# A minibinder against a KNR4-like protein from Flavobacteriaceae

The binder covers a surface built largely from loops and short strands, where a hydrophobic patch lies among tyrosines and acidic side chains. This surface belongs to a putative cell wall assembly/cell proliferation coordinating protein of the KNR4-like type, from Flavobacteriaceae. All structures and binding effects described here are computed, not measured.

Target sequence: MNLDEIITHWKKSGIKLNDASSVNEILELEEILKFKFPSSFKYLYSRINGFKDYDSNEHMFTIYPLERIKIEYFDNQNINFIPFCDYLVNSHQIGFSKLDSKIYINYITEKNFNDIVANTFEESLIEIINNSDKIY

Starting binder, 64 residues: DEDDLSDEELLEAFLEMIAEHLREHSRIRDFSSPEEYAEYLFKRYGKRYYKKWKRRRRRRRRRR

Modelled complex:
Amino acid sequence: MNLDEIITHWKKSGIKLNDASSVNEILELEEILKFKFPSSFKYLYSRINGFKDYDSNEHMFTIYPLERIKIEYFDNQNINFIPFCDYLVNSHQIGFSKLDSKIYINYITEKNFNDIVANTFEESLIEIINNSDKIY
Amino acid sequence: DEDDLSDEELLEAFLEMIAEHLREHSRIRDFSSPEEYAEYLFKRYGKRYYKKWKRRRRRRRRRR
Repeated sequence: MNLDEIITHWKKSGIKLNDASSVNEILELEEILKFKFPSSFKYLYSRINGFKDYDSNEHMFTIYPLERIKIEYFDNQNINFIPFCDYLVNSHQIGFSKLDSKIYINYITEKNFNDIVANTFEESLIEIINNSDKIY
Repeated sequence: DEDDLSDEELLEAFLEMIAEHLREHSRIRDFSSPEEYAEYLFKRYGKRYYKKWKRRRRRRRRRR
């Protein structure tokens, strides 16, 4: 399943998606976060800007728009974690580690994150779509 | 019937939905129960999620 198929899957599932982000918005976020997003992330957000209005998939996962990635990053105590997704009512987040660019779970009740979801952004979206044990 | 639920009944249904998901999730490390965790999450984050959930619940019931 590639990124275009992922977007089609969300649309067919009835998930409301925000309009595309601009290249400048993505680059500005990279400067604010001091982090370079992988090409798959930039591809996705250049086509859609996360889920609209706190919408979620059938398993209660939400993909953040860029604006919310920024807010959630600065609300977290761990500056090495860049969240792009949460479960339920922010019971835990899924995001990048700035240290290795891999995808981890960050539990809001814990100070550090150690539970890997995937090595790449695209793989993590597939784990989320498939409701893998790895995203809990 | 379901559209006539009181605000209190709707909130209770939302909190129970969260608690049910948390029981399945199994990561209740700092809380004595899924219900306590659900209350914490709602107080900290819940307003916009709750509004969205109420709209979706009403749309699903209309489609029946």

Binder helices 1, 2 and 3 all reach the target's hydrophobic pair, Leu88 and Val89. The loop after helix 1 runs past target Tyr107 to Glu110, and helix 3 also follows target Asp53 to Ser56. Mutations are always in the binder, and each mutant is compared with its parent, the best design up to that point.

## Helices 1 and 2 around target Leu88 to Ser91

The predicted effect of Tyr37Ala on binding is neutral. Tyr37, in helix 2, hydrogen-bonds to the backbone of target Ser91, whereas alanine makes no lasting contact. Binder His21 and Arg56 also lose hydrogen bonds, while His21 gains contact with target Met60. The tyrosine appears dispensable, but the parent is kept.

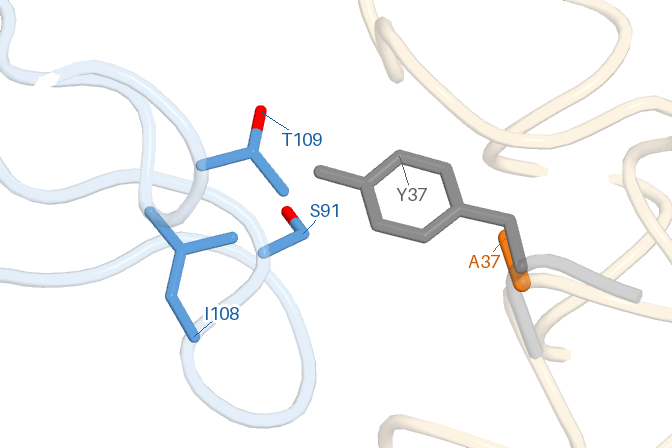
Tyr37Ala near target Ser91, Ile108 and Thr109, with the old side chain gray, the new one orange and target residues blue. These views use one predicted model apiece and draw its polar contacts as dashes; only those that persist from model to model count as bonds in the text.

With Ile18Ser, predicted affinity falls. Ile18, in helix 1, rests against target Leu88 and Val89, and the serine mutant cannot be placed reliably on the target. A small polar side chain probably covers these hydrophobic residues poorly.

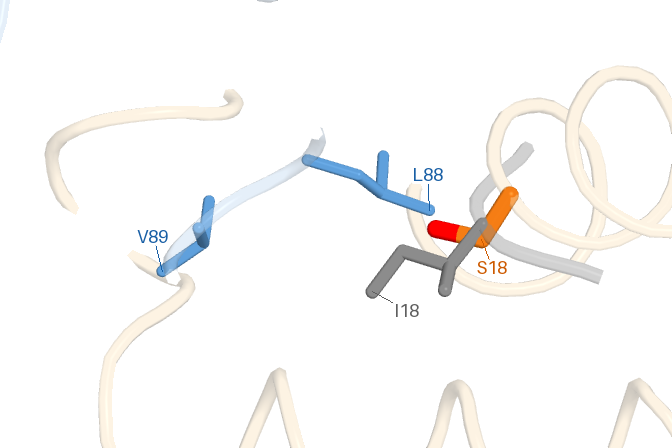
Ile18Ser beside target Leu88 and Val89.

Leu41Phe/Gly46Asp brings a large loss in modelled engagement. Leu41, in helix 2, lies against target Val89 and Ser91, and Gly46, in helix 3, grazes Val89. The mutant has no dependable binding mode. Either a bulky ring or a charge beside the hydrophobic patch could be responsible.

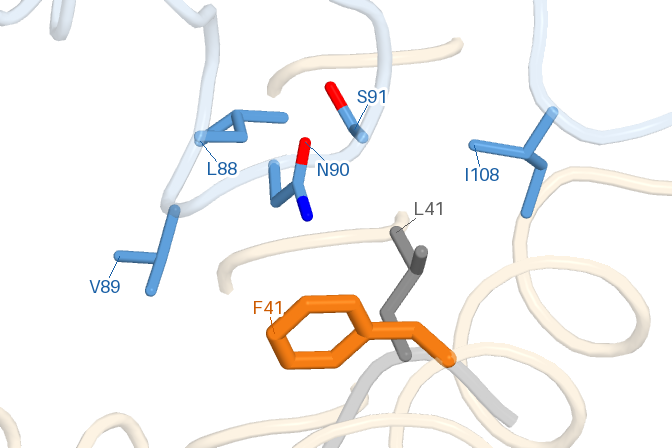
Leu41Phe among target Leu88, Val89, Asn90, Ser91 and Ile108.

The sequence containing Phe31Asp/Tyr37Arg is predicted to bind about as tightly as the parent. Loop residue Phe31 leans on target Thr109, a contact that aspartate gives up. Arg37 loses the Ser91 bond and only brushes target Ile108 and Thr109. Binder Asp30 also loses its hydrogen bond to Thr109, while Arg48 gains one to target Tyr54. The Thr109 edge seems to contribute little, and neither mutation is adopted.

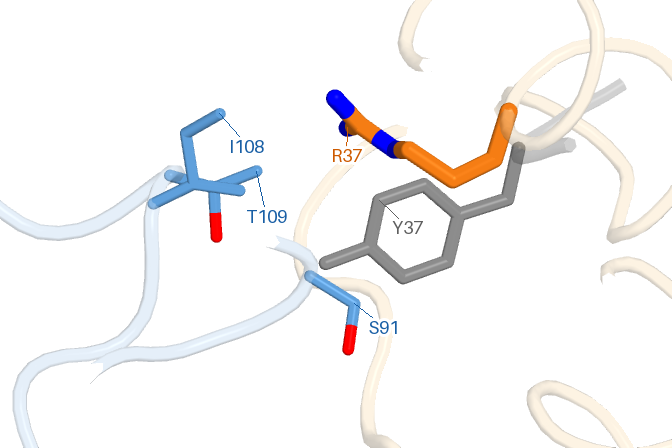
Tyr37Arg near target Ser91, Ile108 and Thr109.

## Helix 3 along target Asp53 and Tyr54

The computed effect of Arg48Tyr/Arg55Asn is negative. Tyrosine at 48 lies against target Tyr54 as arginine does, but Asn55 cannot replace the salt bridge from Arg55 to target Asp53. New contacts from binder Arg27 to target Tyr136 do not compensate. Removing positive charge beside an acidic loop is a plausible cause, though the two mutations are not separated.

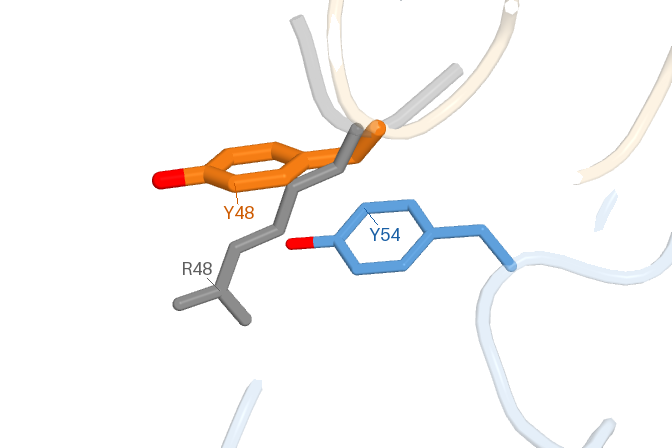
Arg48Tyr against target Tyr54.

## The central patch and its borders

For Leu41Phe alone, predicted affinity falls sharply. The leucine's fit against target Val89 and Ser91 gives way to an uncertain placement of the whole binder. This mutation is thus enough to explain the earlier loss with Gly46Asp, whose own effect stays unknown. The site probably has no room for a rigid ring.

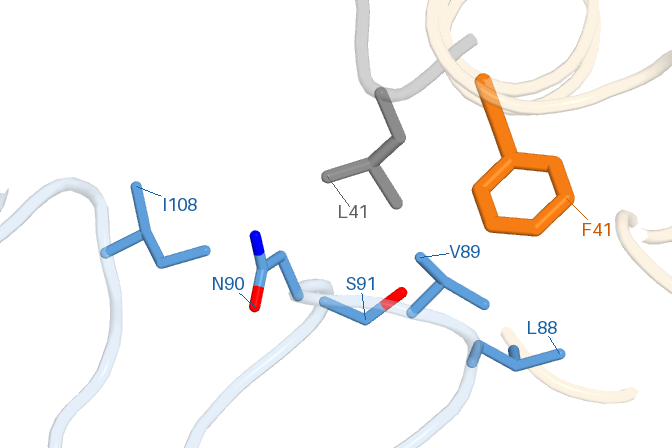
Leu41Phe with target Leu88 to Ser91 and Ile108.

His25Phe/Tyr45Leu causes a large loss in computed engagement. His25, in helix 1, sits against target Tyr87 and Tyr136, while Tyr45, in the loop before helix 3, touches target Asn90 and Ile108. The mutant finds no convincing position. Both mutations remove polar groups and change shape, and either could be at fault.

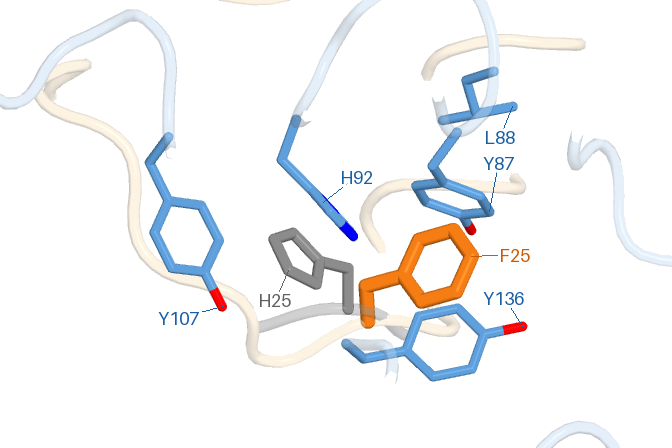
His25Phe, overlaid on the parent's pose, near target Tyr87, Leu88, His92, Tyr107 and Tyr136.

The Ile18Leu/Asp30Gly sequence is expected to bind with roughly unchanged tightness. Leucine keeps the contacts with target Leu88 and Val89, while glycine drops the loop's hydrogen bond to target Thr109. Binder Tyr49 trades contact with target Leu88 for Arg68. Position 18 seems to accept another aliphatic residue, but the parent stays.

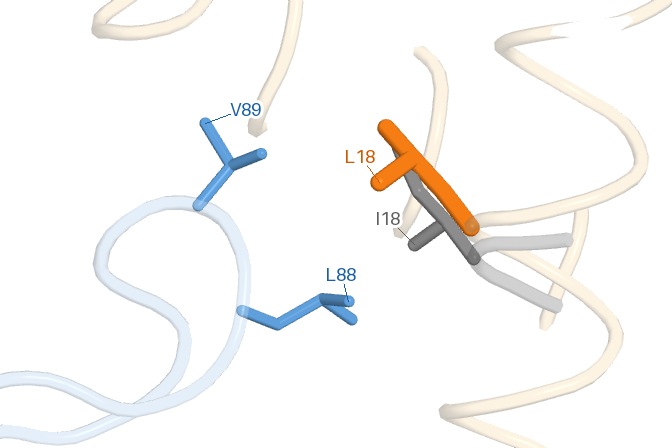
Ile18Leu beside target Leu88 and Val89.

The predicted effect of Leu22Ala is positive. Leu22, in helix 1, presses on target Leu88, which alanine hardly reaches. Binder Ser26 and Tyr37 gain hydrogen bonds to target Ser91 and His21 meets target Met60, although the Asp30–Thr109 bond and the Tyr49–Leu88 contact disappear. The smaller residue may let its neighbors settle more comfortably. This mutant becomes the parent.

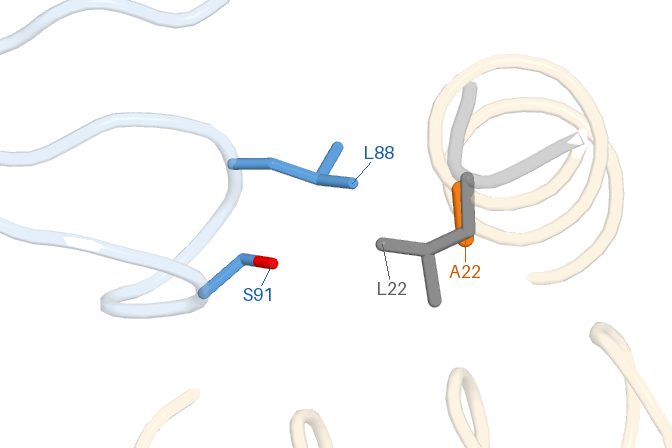
Leu22Ala near target Leu88 and Ser91.

With Ile18Leu/His25Tyr, modelled affinity drops steeply. The parent's contacts from 18 to target Leu88 and Val89, and from 25 to Tyr87 and Tyr136, give way to an unreliable complex. Since Leu18 is tolerated in the earlier background, suspicion falls on Tyr25, whose larger ring may crowd the target tyrosines.

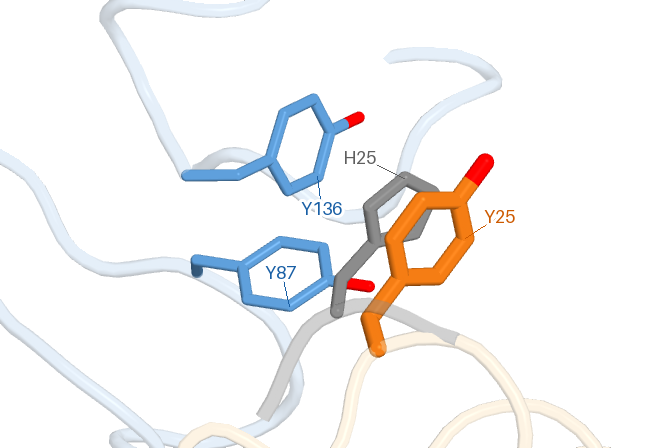
His25Tyr, overlaid on the parent's pose, with target Tyr87 and Tyr136.

His21Arg/Tyr45Lys improves predicted engagement. His21, in helix 1, touches target Met60 and Leu88 and hydrogen-bonds to Tyr87. Arginine gives up that bond but keeps both packing partners, adds His59 and bonds to the backbone of Glu58. Tyr45 lies on target Val89 and Asn90 in this parent, whereas lysine keeps Asn90 and forms salt bridges with Glu72 and Asp75. Binder Arg48 loses a hydrogen bond to Tyr54.

Long, positively charged side chains appear well suited to reaching the polar rim around the patch. The gain belongs to the pair, and both mutations are carried forward.

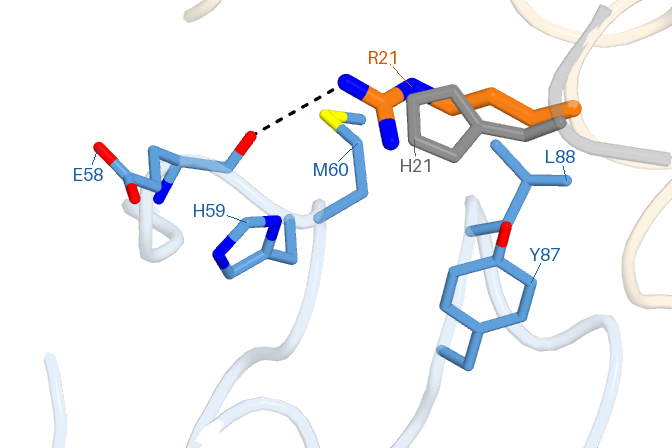
His21Arg among target Glu58, His59, Met60, Tyr87 and Leu88.

The sequence containing His25Tyr/Tyr40Arg is predicted to bind far more loosely. His25 normally meets target Tyr87 and Tyr136, and Tyr40, in helix 2, covers target Ile108. The mutant has no well-defined placement. Arg40 may contribute, but a larger ring at 25 is the common feature of three severe losses, even though it is never tested alone.

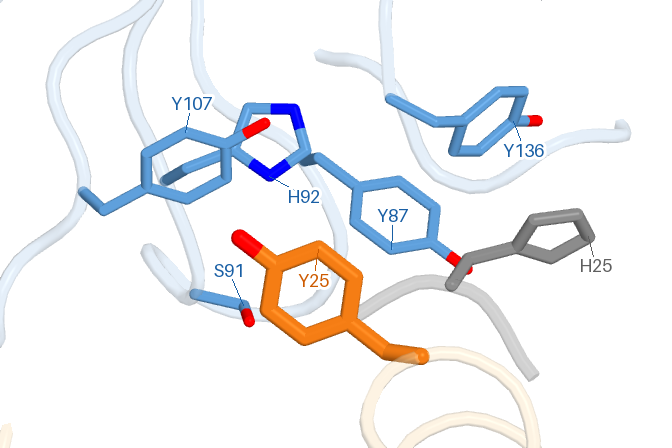
His25Tyr, overlaid on the parent's pose, near target Tyr87, Ser91, His92, Tyr107 and Tyr136.

The computed effect of Ile18Val/Lys52Ala is positive. Valine still covers target Leu88 and Val89. In helix 3, Ala52 keeps the lysine's contact with target Tyr54 but lets go of Asp55. Binder Arg44 now meets target Ile108, Tyr49 meets Asn90, and Arg55 bonds to the Asp53 backbone, while Tyr37 and Arg56 lose hydrogen bonds. Trimming may allow a closer fit, though neither mutation can be credited separately. Both pass into the new parent.

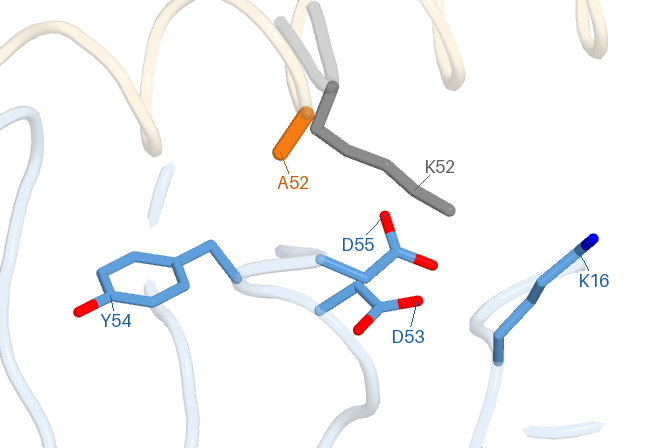
Lys52Ala near target Lys16, Asp53, Tyr54 and Asp55.

## The loop after helix 1 and the end of helix 2

For Ile28Arg/Phe42Tyr, predicted affinity stays level. Neither loop position 28 nor helix 2 position 42 holds a contact with the target, before or after mutation, which probably explains the indifference. Binder Arg27 gains packing against target Glu110 without evident benefit, and the parent is retained.

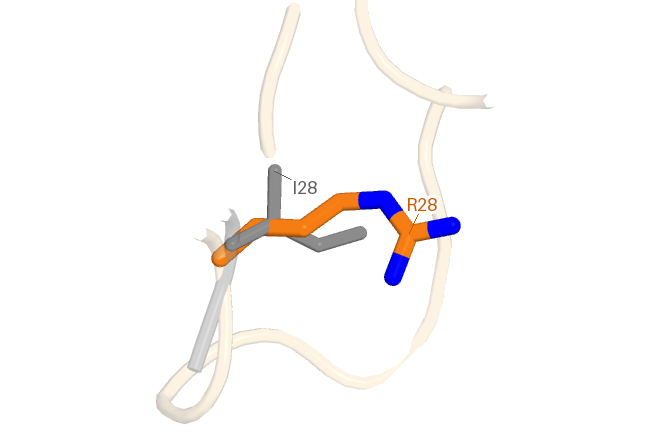
Ile28Arg, with no target residue close enough to be drawn.

Asp30Trp/Arg44Phe gives a loss in modelled engagement. Asp30 only skims target Thr109, and tryptophan finds no partner. Arg44, in helix 2, hydrogen-bonds to the backbone and side chain of target Asn90 and lies against Ile108. Phenylalanine keeps none of this, and binder Lys45 also loses touch with Asn90. Given the earlier tolerance of Gly30, losing Arg44 is the likelier cause, although the bulk of Trp30 could matter.

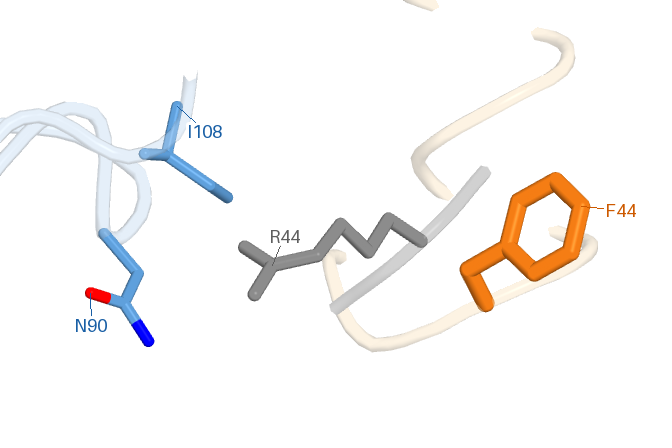
Arg44Phe beside target Asn90 and Ile108.

The Arg29Phe sequence is predicted to bind much more loosely. Loop residue Arg29 has only marginal contact with target Glu110, and phenylalanine has no persistent partner. Yet the binder shifts on the target, and its Tyr49 loses contact with Asn90. The local contacts do not explain so large an effect, which might involve loop shape or longer-range charge attraction.

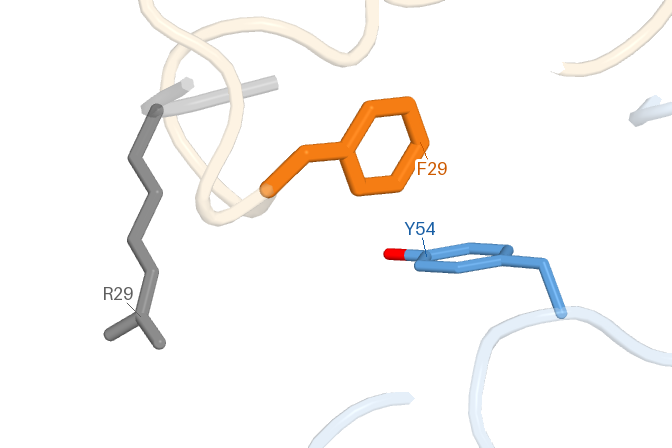
Arg29Phe, with the parent binder overlaid on the mutant's pose and target Tyr54 drawn.

The computed effect of Ile28Arg alone is neutral. Neither side chain engages the target, in keeping with the result alongside Phe42Tyr, and the parent is unchanged.

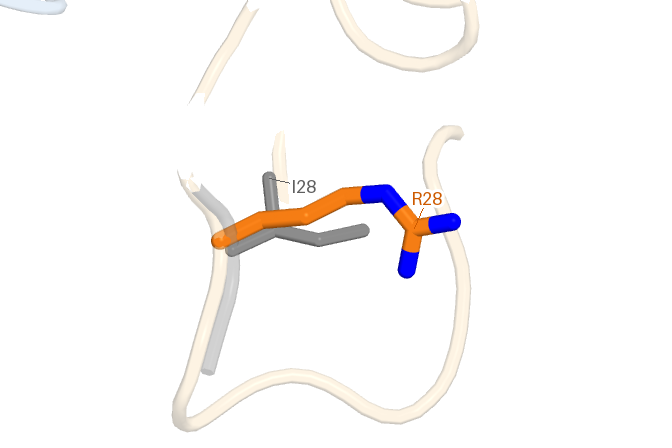
Ile28Arg, shown without target residues because none lies close enough.

## The whole interface

The best design carries Ile18Val, His21Arg, Leu22Ala, Tyr45Lys and Lys52Ala. It is predicted to bind far better than the starting binder, and its interface is modelled with confidence.

Final sequence: DEDDLSDEELLEAFLEMVAERAREHSRIRDFSSPEEYAEYLFKRKGKRYYKAWKRRRRRRRRRR

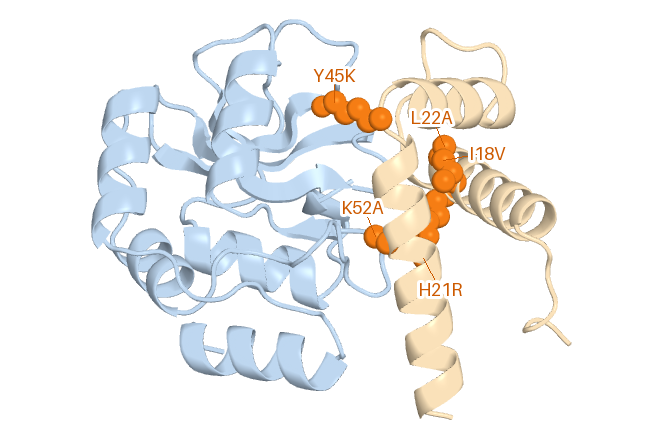
The final complex, with the target pale blue, the binder pale orange and side chains that differ from the start as orange spheres.

The predictions favor covering target Leu88 and Val89 with modestly sized aliphatic residues: valine, isoleucine or leucine at binder position 18, leucine at 41 and alanine at 22. They favor keeping His25 against target Tyr87 and Tyr136. Binder Tyr49, never mutated, also spans the patch and hydrogen-bonds to target Arg68 and Asp86.

Around this center, the favored residues are mostly long and basic. Arg21 reaches target Glu58 to Met60, Lys45 pairs with Glu72 and Asp75, Arg44 holds Asn90, and Arg55 meets Asp53, although the evidence for each comes from paired mutations. Position 52 can be as small as alanine beside target Tyr54, and positions 28, 31 and 37 tolerate the substitutions tried.

The predictions argue against serine at 18, phenylalanine at 41 or 29 and, less directly, larger rings at 25 or uncharged replacements for Arg44 and Arg55. Overall, they favor a compact hydrophobic center bordered by positive charge.